# Tuning an antibody Fv against a SiaC family protein

The target is a SiaC family regulatory phosphoprotein domain-containing protein from Chlorobiales, possibly a single domain of it.

Target sequence: MNNLSVNPTKTTPQISFNADSGVLEVSGQSYPESAVEFYQPIMDWLNQFFSNSTKQVELNFKLNYFNTSSSKCILNILRLFEKAHAEGKPVKVNWYHHEADEQMQETGEEFAEHLTMPFKVISFK

Starting Fv: VH: EVQLVQSGAEVKKPGESLRISCKGSGYKSIFAEDEWVRQMPGKGLEWMGDIYPRDSEKNYSPSFQGHVTISADKSISTAYLQWSSLKASDTAMYYCARFEFLKEEESEYWGQGTLVTVSS VL: DIVMTQTPLSLPVTPGEPASISCKSSQSLFQFFPGMDPLTWYLQKPGQSPQLLIYWANNLASGVPDRFSGSGSGTDFTLKISRVEAEDVGVYYCQNSDIDTKTFGQGTKLEIK

The predicted pose of the binder on its target:
Amino acid sequence: MNNLSVNPTKTTPQISFNADSGVLEVSGQSYPESAVEFYQPIMDWLNQFFSNSTKQVELNFKLNYFNTSSSKCILNILRLFEKAHAEGKPVKVNWYHHEADEQMQETGEEFAEHLTMPFKVISFK
Amino acid sequence: EVQLVQSGAEVKKPGESLRISCKGSGYKSIFAEDEWVRQMPGKGLEWMGDIYPRDSEKNYSPSFQGHVTISADKSISTAYLQWSSLKASDTAMYYCARFEFLKEEESEYWGQGTLVTVSS
Amino acid sequence: DIVMTQTPLSLPVTPGEPASISCKSSQSLFQFFPGMDPLTWYLQKPGQSPQLLIYWANNLASGVPDRFSGSGSGTDFTLKISRVEAEDVGVYYCQNSDIDTKTFGQGTKLEIK
């Protein structure tokens, strides 16, 4: 299947999903006018990917900001991965935050608390 | 056990302002939302809008946009619904609900309702 | 806006018999998975606040008896009660619980005849 590549905008993150390597990345910031419209193609791609592949999948979040409507979409992405994990698929999530960004750290830790799949909160300088 | 507790019934005249409240015991998740629902006498439920206490992001139904203001005070777990100028057609029961969307299980609580009567 | 249309609007039922309520949306609801539509069912018993019955089209809320079930996807959804009991009297609402917009159906009043 094809890779998914979406260039960042002022209000939407960069999406770099590599089907061959299983390395998926969401980076930048997210506050689109319609979170549903932005994230729908991303969910469609992920559903197709999990139906076609048993590869190890690594999902990396490198976000410095996102609004609440985006957080609902991000949660649903994480629920999709949690379901895949429950079905025995090898998944993991890395949640990156700048060491001074306490809000982003707390957000990652709250997501991790409610999931059973491998989920790491990673600080960077 | 702890439910959302709404402020008491109100009797008002057209043109008056009003703020009603909906208080809970706290938010279990930073991803919670508070919603307001209107039920006119003998009618069905109408979604008015919601607020996300994390960043105070709001959504309004087009039918209520510009007529009401939704707000929240996260520090006391309270949501508000406010009119700057009431109309007789605002006579209704108003419910609040709180949804916690990090869980697959039910995490939805409803207030007891606030009856607002607007008559001249 | 997405319009939610319920049928019937009035549903008289003999106790012990099954009941079925239809909910149709004017356009497909946003799906995160096939069959995971943001479609919610509520019951409002006489004189009470609404209560959650079903979320994500077919997931039974905690404490709801298993005689209730939900099904459907896309634009067509159904709530079923396998055997109606007297305590099931009230008005049933479907709701589009989408992230961006939310709308209720007009309600179905279930009565014992």

The site is mostly helical, drawing on target stretches V36 to N47, T68 to K83 and Q103 to H114, plus loop residues S34 and N67. Numbering runs sequentially along each chain and follows no antibody scheme. Nothing here is measured: every structure and effect is a prediction. Each design is built on, and compared with, the parent, meaning the best design so far.

## The heavy-chain loops and the edge of CDR-L1

The first design is heavy-chain D55->S/F101->E. D55 hydrogen-bonds to target T68, while F101 lies against target K72 and L75 and bonds to R79 through its backbone. The computed result is weaker binding, and the starting Fv remains the parent. The complex is too uncertain to read contacts from. Placing a charge beside a leucine is a plausible cost, but the two mutations cannot be separated.

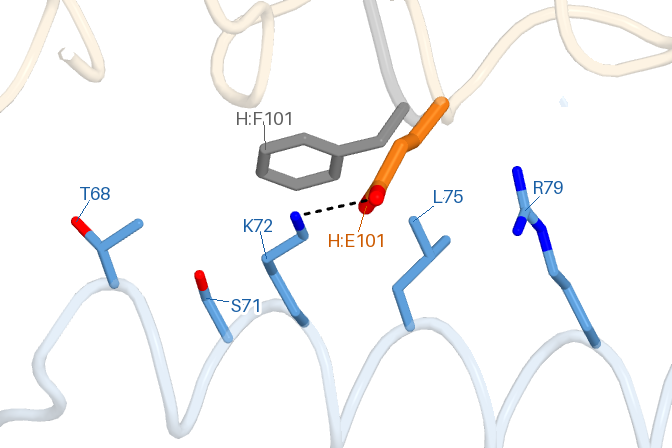
Heavy-chain F101->E near target K72, L75 and R79, with the old side chain gray, the new one orange and target residues blue. Only one of the repeated predictions is pictured each time, with dashes for its possible hydrogen bonds; the text counts only contacts that most of the models share.

Light-chain F33->L replaces a ring that rests on target L80 and K83. Once it is made, the Fv is predicted to grip more tightly, and this design becomes the parent. The leucine keeps the L80 contact and lets go of K83, so a smaller hydrophobic side chain seems sufficient here.

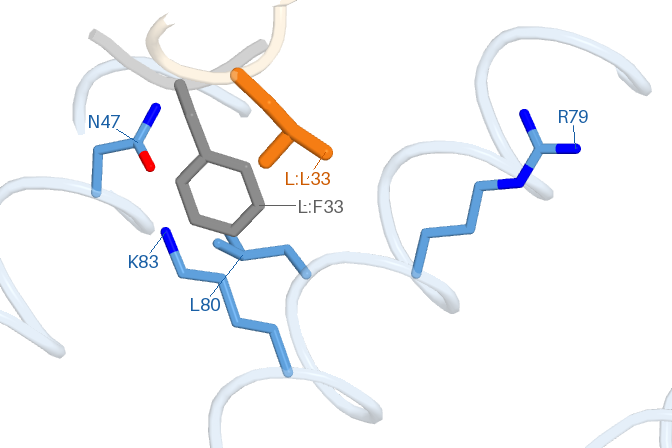
Light-chain F33->L near target L80 and K83.

Next, heavy-chain F31->I/D55->H/L102->T is combined with light-chain F30->N. Heavy-chain F31 touches target S71, T107, E110 and F111, L102 touches L75, E110, F111 and H114, and D55 only grazes Y65 to T68. Light-chain F30 meets target V36 and Q40. The predicted verdict on binding is much worsened, and the design is dropped. No reliable binding geometry emerges. Shrinking several hydrophobic anchors at once probably removes too much buried surface.

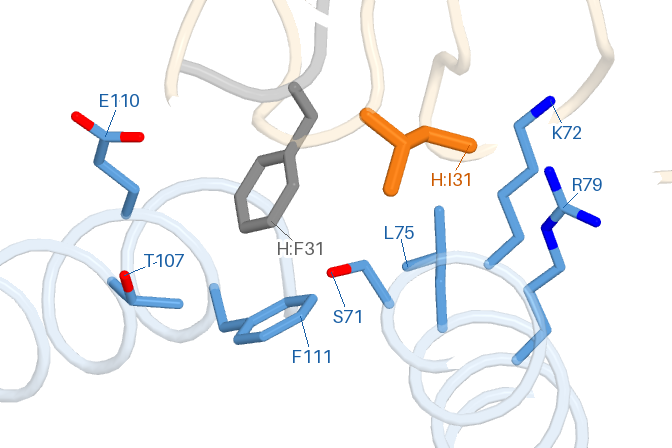
Heavy-chain F31->I near target S71, T107, E110 and F111.

Heavy-chain S29->A comes with light-chain L33->F. The serine hydrogen-bonds to target E110, and the leucine touches target L80. This variant is predicted to be strongly affinity-lowering, so the parent stays. Again the model cannot place the Fv with confidence. The design loses a hydroxyl and undoes the earlier gain, but without contacts the size of the drop is unexplained.

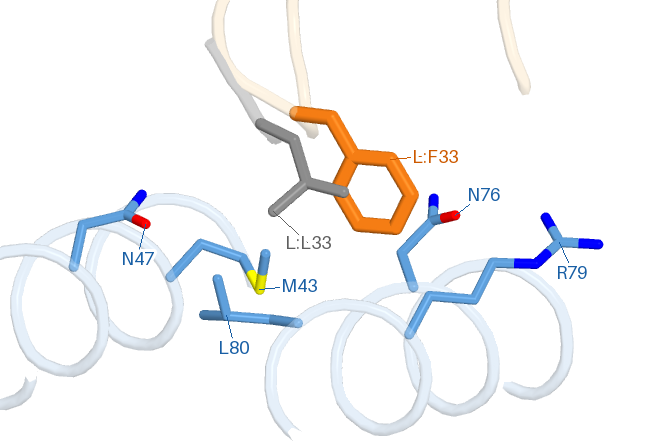
Light-chain L33->F near target N76, R79 and L80.

## CDR-L1 and the flanks of CDR-H3

Heavy-chain I30->T/E104->Y is joined by light-chain Q31->H/F32->S. Heavy-chain I30 touches target T107 and E110, while E104 has no lasting contact. Light-chain Q31 brushes target Q40, and F32 lies against Y39, M43, C73 and N76, with a backbone bond to N47. The prediction places this design above the parent, and all four mutations are carried forward.

Light-chain H31 now touches target M43 and hydrogen-bonds to N76 and, through its backbone, Q40. The other new residues make no persistent contact, and heavy-chain S29 loses its bond to target E110. The histidine may take over part of the surface F32 vacates, though no single mutation can be credited.

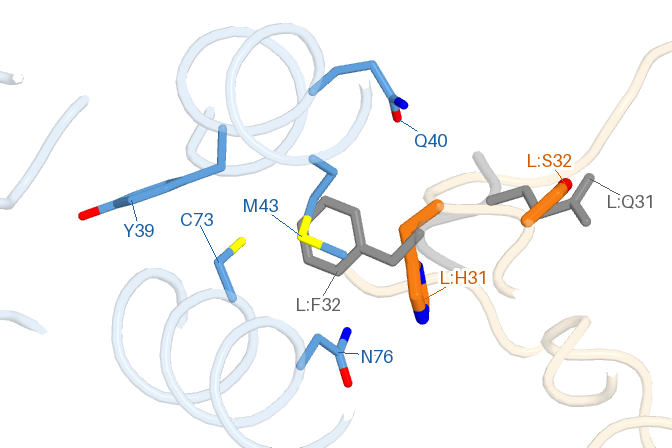
Light-chain Q31->H/F32->S near target Y39, Q40, M43, C73 and N76.

Heavy-chain F99->E/E106->P changes two CDR-H3 residues that have no stable contact with the target. Tighter binding is computed, making this the new parent. Neither replacement settles against the target, but the backbones of heavy-chain L102 and K103 gain hydrogen bonds to target R79. Light-chain H31 and W56 lose contact with target M43 and R79, respectively. The benefit is probably indirect: proline may restrain the loop, and glutamate may suit the positive charge of target K72.

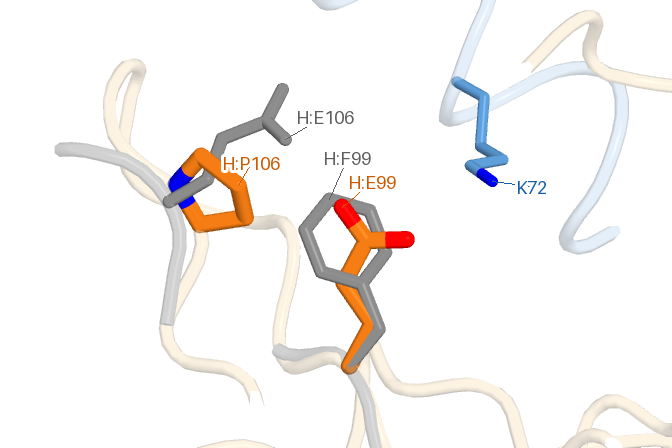
Heavy-chain F99->E/E106->P, shown with target K72.

## Around target T68 and K72

Heavy-chain Y52->L replaces a tyrosine lying across target T68, S69 and K72. With it, the Fv is expected to grip far more loosely than the parent, which is retained. Leucine reaches only T68. Heavy-chain D55 and E57 lose hydrogen bonds to target T68 and S69, although T30 and R54 gain bonds to E110 and T107. The tyrosine may help position CDR-H2 as a whole.

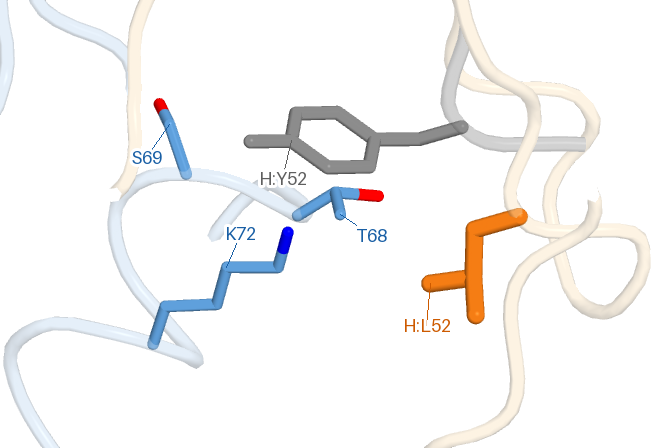
Heavy-chain Y52->L near target T68, S69 and K72.

Heavy-chain E33->L removes a salt bridge to target K72. The modelled verdict on binding is steady, and the mutation is not kept. Leucine only skims K72, but heavy-chain E99 now forms a salt bridge with it. That handover probably masks the loss, so the result does not show that the lysine can go unpaired.

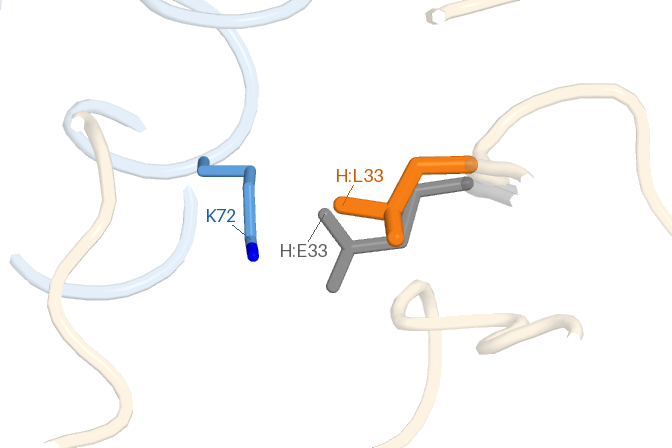
Heavy-chain E33->L beside target K72.

## The helices carrying target R79 and F111

Heavy-chain K103->S alters a residue that touches target H114 and bonds to R79 through its backbone. The variant is predicted to be affinity-enhancing and becomes the parent. Serine keeps both contacts, and removing a positive charge near R79 may relieve repulsion. Elsewhere, heavy-chain F31 gains target T107, and light-chain H31 gains Q40 and a bond to the V36 backbone. Heavy-chain Y52 loses target S69 and K72, so those contacts alone are unlikely to explain its value.

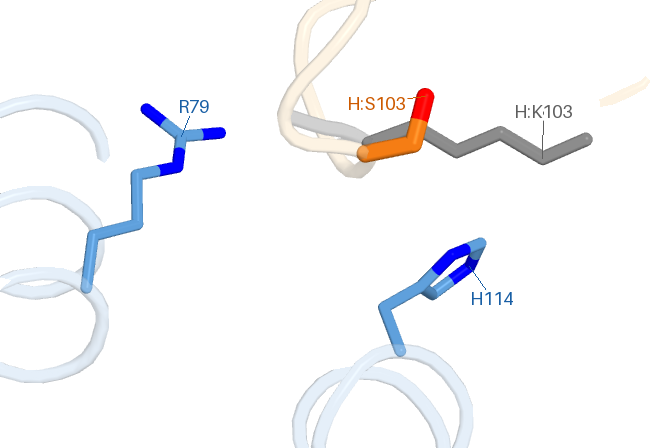
Heavy-chain K103->S near target R79 and H114.

Heavy-chain L102->R changes the leucine nestled among target L75, E110, F111 and H114, whose backbone bonds to R79. The calculation places this design far below the parent, and it is discarded. Arginine touches E110 and forms a salt bridge with target E113, but gives up the other contacts. A new ion pair apparently cannot repay leaving this largely hydrophobic patch.

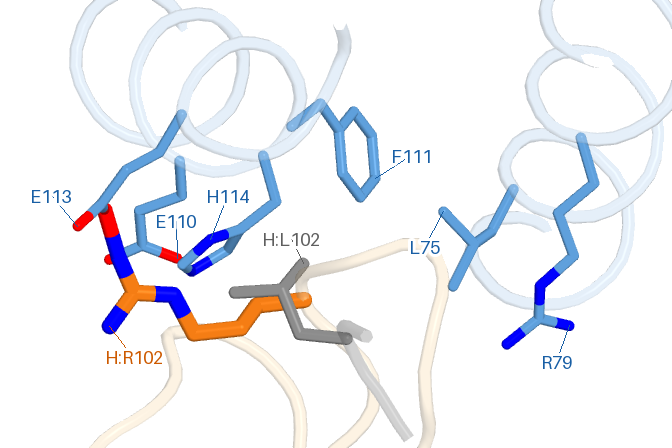
Heavy-chain L102->R near target L75, R79, E110, F111, E113 and H114.

Heavy-chain F31->H is paired with light-chain F30->N. The first phenylalanine sits against target S71, T107 and F111, the second against V36. Much weaker binding is computed, and the parent stands. The histidine trades its packing for a hydrogen bond to target E110, and the asparagine finds no lasting partner. Heavy-chain F101 and L102 also lose their hold on target L75 and R79, respectively. Polar side chains seem poor substitutes, though either mutation could dominate.

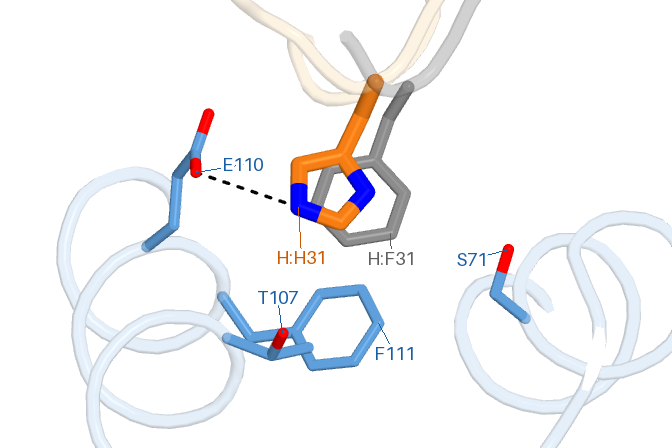
Heavy-chain F31->H near target S71, T107, E110 and F111.

## CDR-L1 and CDR-H2

Light-chain H31->T/M36->S shortens two well-connected residues. H31 touches target V36, Y39, Q40, M43 and C73, with hydrogen bonds to V36 and Q40, and M36 covers N76 and L80. The Fv is predicted to grip about as tightly as the parent, which stays in place. Threonine merely brushes target N47, and serine makes no regular contact. Heavy-chain Y52 and E57 gain contacts with target S69, which may compensate, but the contacts do not fully explain this tolerance.

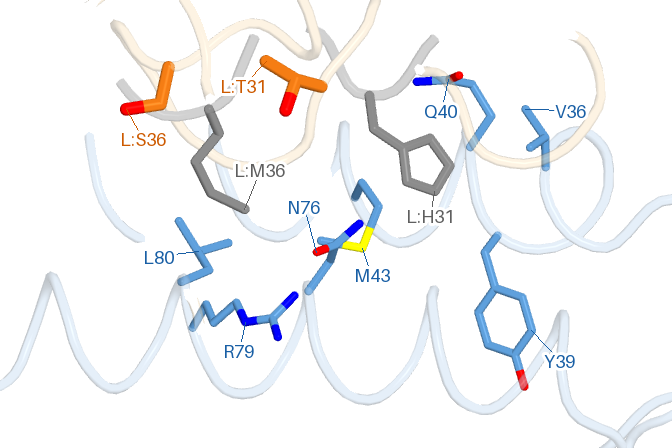
Light-chain H31->T/M36->S near target V36, Y39, Q40, M43, N76 and L80.

Heavy-chain Y52->E/Y104->F changes tyrosines that rest on target T68 and R79, respectively. Here the predicted verdict is much worsened binding, and neither mutation is kept. Glutamate still touches T68, phenylalanine only grazes R79, and light-chain H31 loses several contacts. The earlier leucine result makes losing the ring at position 52 a likely contributor, although Y104->F is never tested alone.

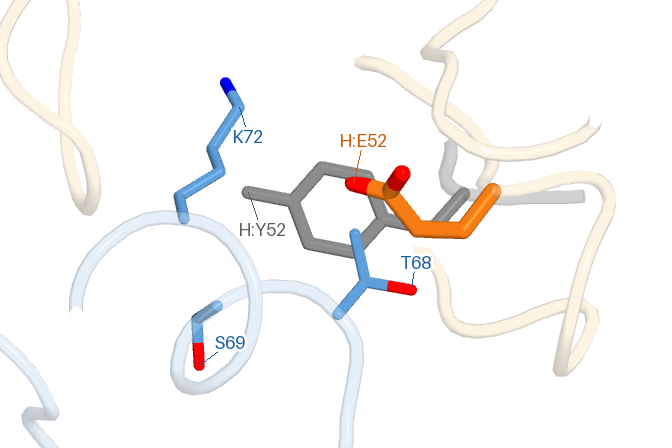
Heavy-chain Y52->E near target T68, S69 and K72.

Heavy-chain Y52->R/F101->D comes with light-chain F30->W/I99->V. Heavy-chain Y52 touches target T68, and F101 spans T68, K72 and L75, with its backbone bonded to R79. Light-chain F30 meets target V36, and I99 meets V36, S69, K72 and C73. The variant is predicted to be strongly affinity-lowering and is set aside.

Arginine hydrogen-bonds to target F66, T68 and S71, tryptophan extends to Q40, M43 and C73, and valine keeps the isoleucine's partners. Aspartate, however, holds none of F101's contacts, and heavy-chain D55 and L102 lose their bonds to target T68 and R79. Removing the two heavy-chain rings probably outweighs any gains.

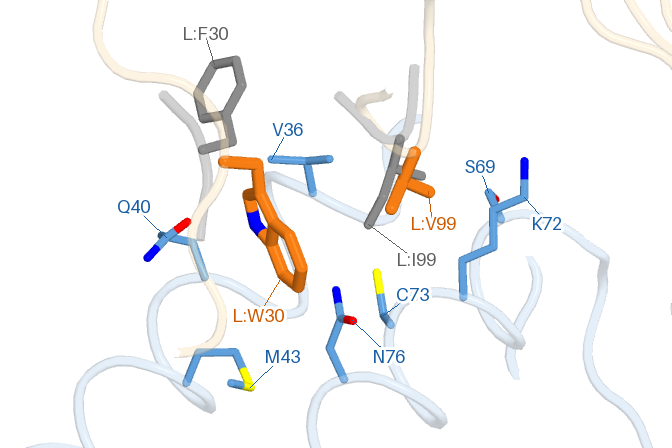
Light-chain I99->V/F30->W near target V36, Q40, M43, S69, K72 and C73.

Heavy-chain R54->Y replaces an arginine in only light contact with target T68, Q103 and T107. The prediction puts it far below the parent, which is unchanged. Tyrosine makes no sustained contact, while heavy-chain Y52 and E57 gain contacts with target K72 and S69. These changes do not account for so large a drop.

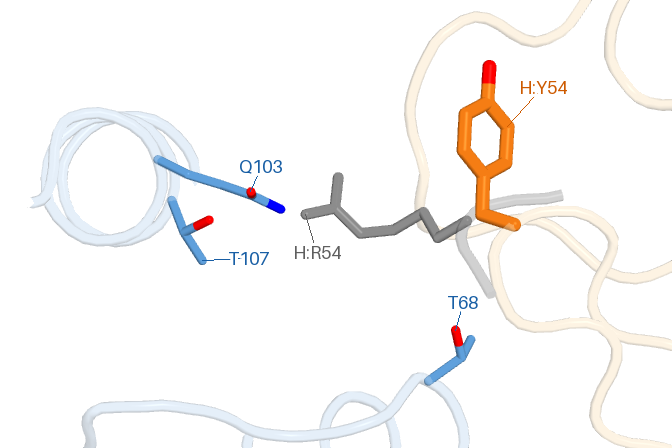
Heavy-chain R54->Y near target T68, Q103 and T107.

## The whole interface

The best design overall carries heavy-chain I30->T/F99->E/K103->S/E104->Y/E106->P and light-chain Q31->H/F32->S/F33->L. It is predicted to bind far better than the starting Fv, with a confidently modelled interface.

Final Fv: VH: EVQLVQSGAEVKKPGESLRISCKGSGYKSTFAEDEWVRQMPGKGLEWMGDIYPRDSEKNYSPSFQGHVTISADKSISTAYLQWSSLKASDTAMYYCAREEFLSYEPSEYWGQGTLVTVSS VL: DIVMTQTPLSLPVTPGEPASISCKSSQSLFHSLPGMDPLTWYLQKPGQSPQLLIYWANNLASGVPDRFSGSGSGTDFTLKISRVEAEDVGVYYCQNSDIDTKTFGQGTKLEIK

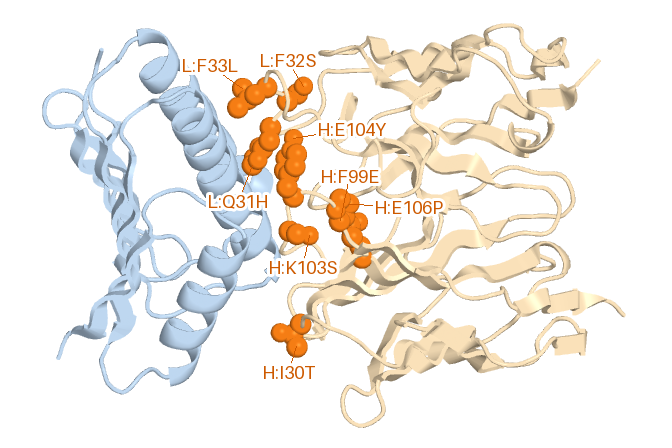
The final complex, with the target pale blue, the Fv pale orange and side chains that differ from the start as orange spheres.

The predictions favor hydrophobic side chains on the patch around target L75 and F111, supplied by heavy-chain F31, F101 and L102. The evidence is clearest for L102, since the phenylalanines change only alongside other mutations. They also favor heavy-chain Y52 against target T68, an acid such as heavy-chain E33 or E99 near K72, and a CDR-H3 backbone that bonds to R79, with serine preferred to lysine at position 103.

On the light chain, F30 and I99 cover target V36, and leucine is favored over phenylalanine at position 33. H31 and M36 appear more replaceable than their contacts suggest.

The predictions argue against putting charged or polar residues at the hydrophobic anchors, even when they add a salt bridge or hydrogen bond. They also discourage replacing heavy-chain Y52, or swapping heavy-chain R54 for tyrosine, however slight that arginine's contacts look.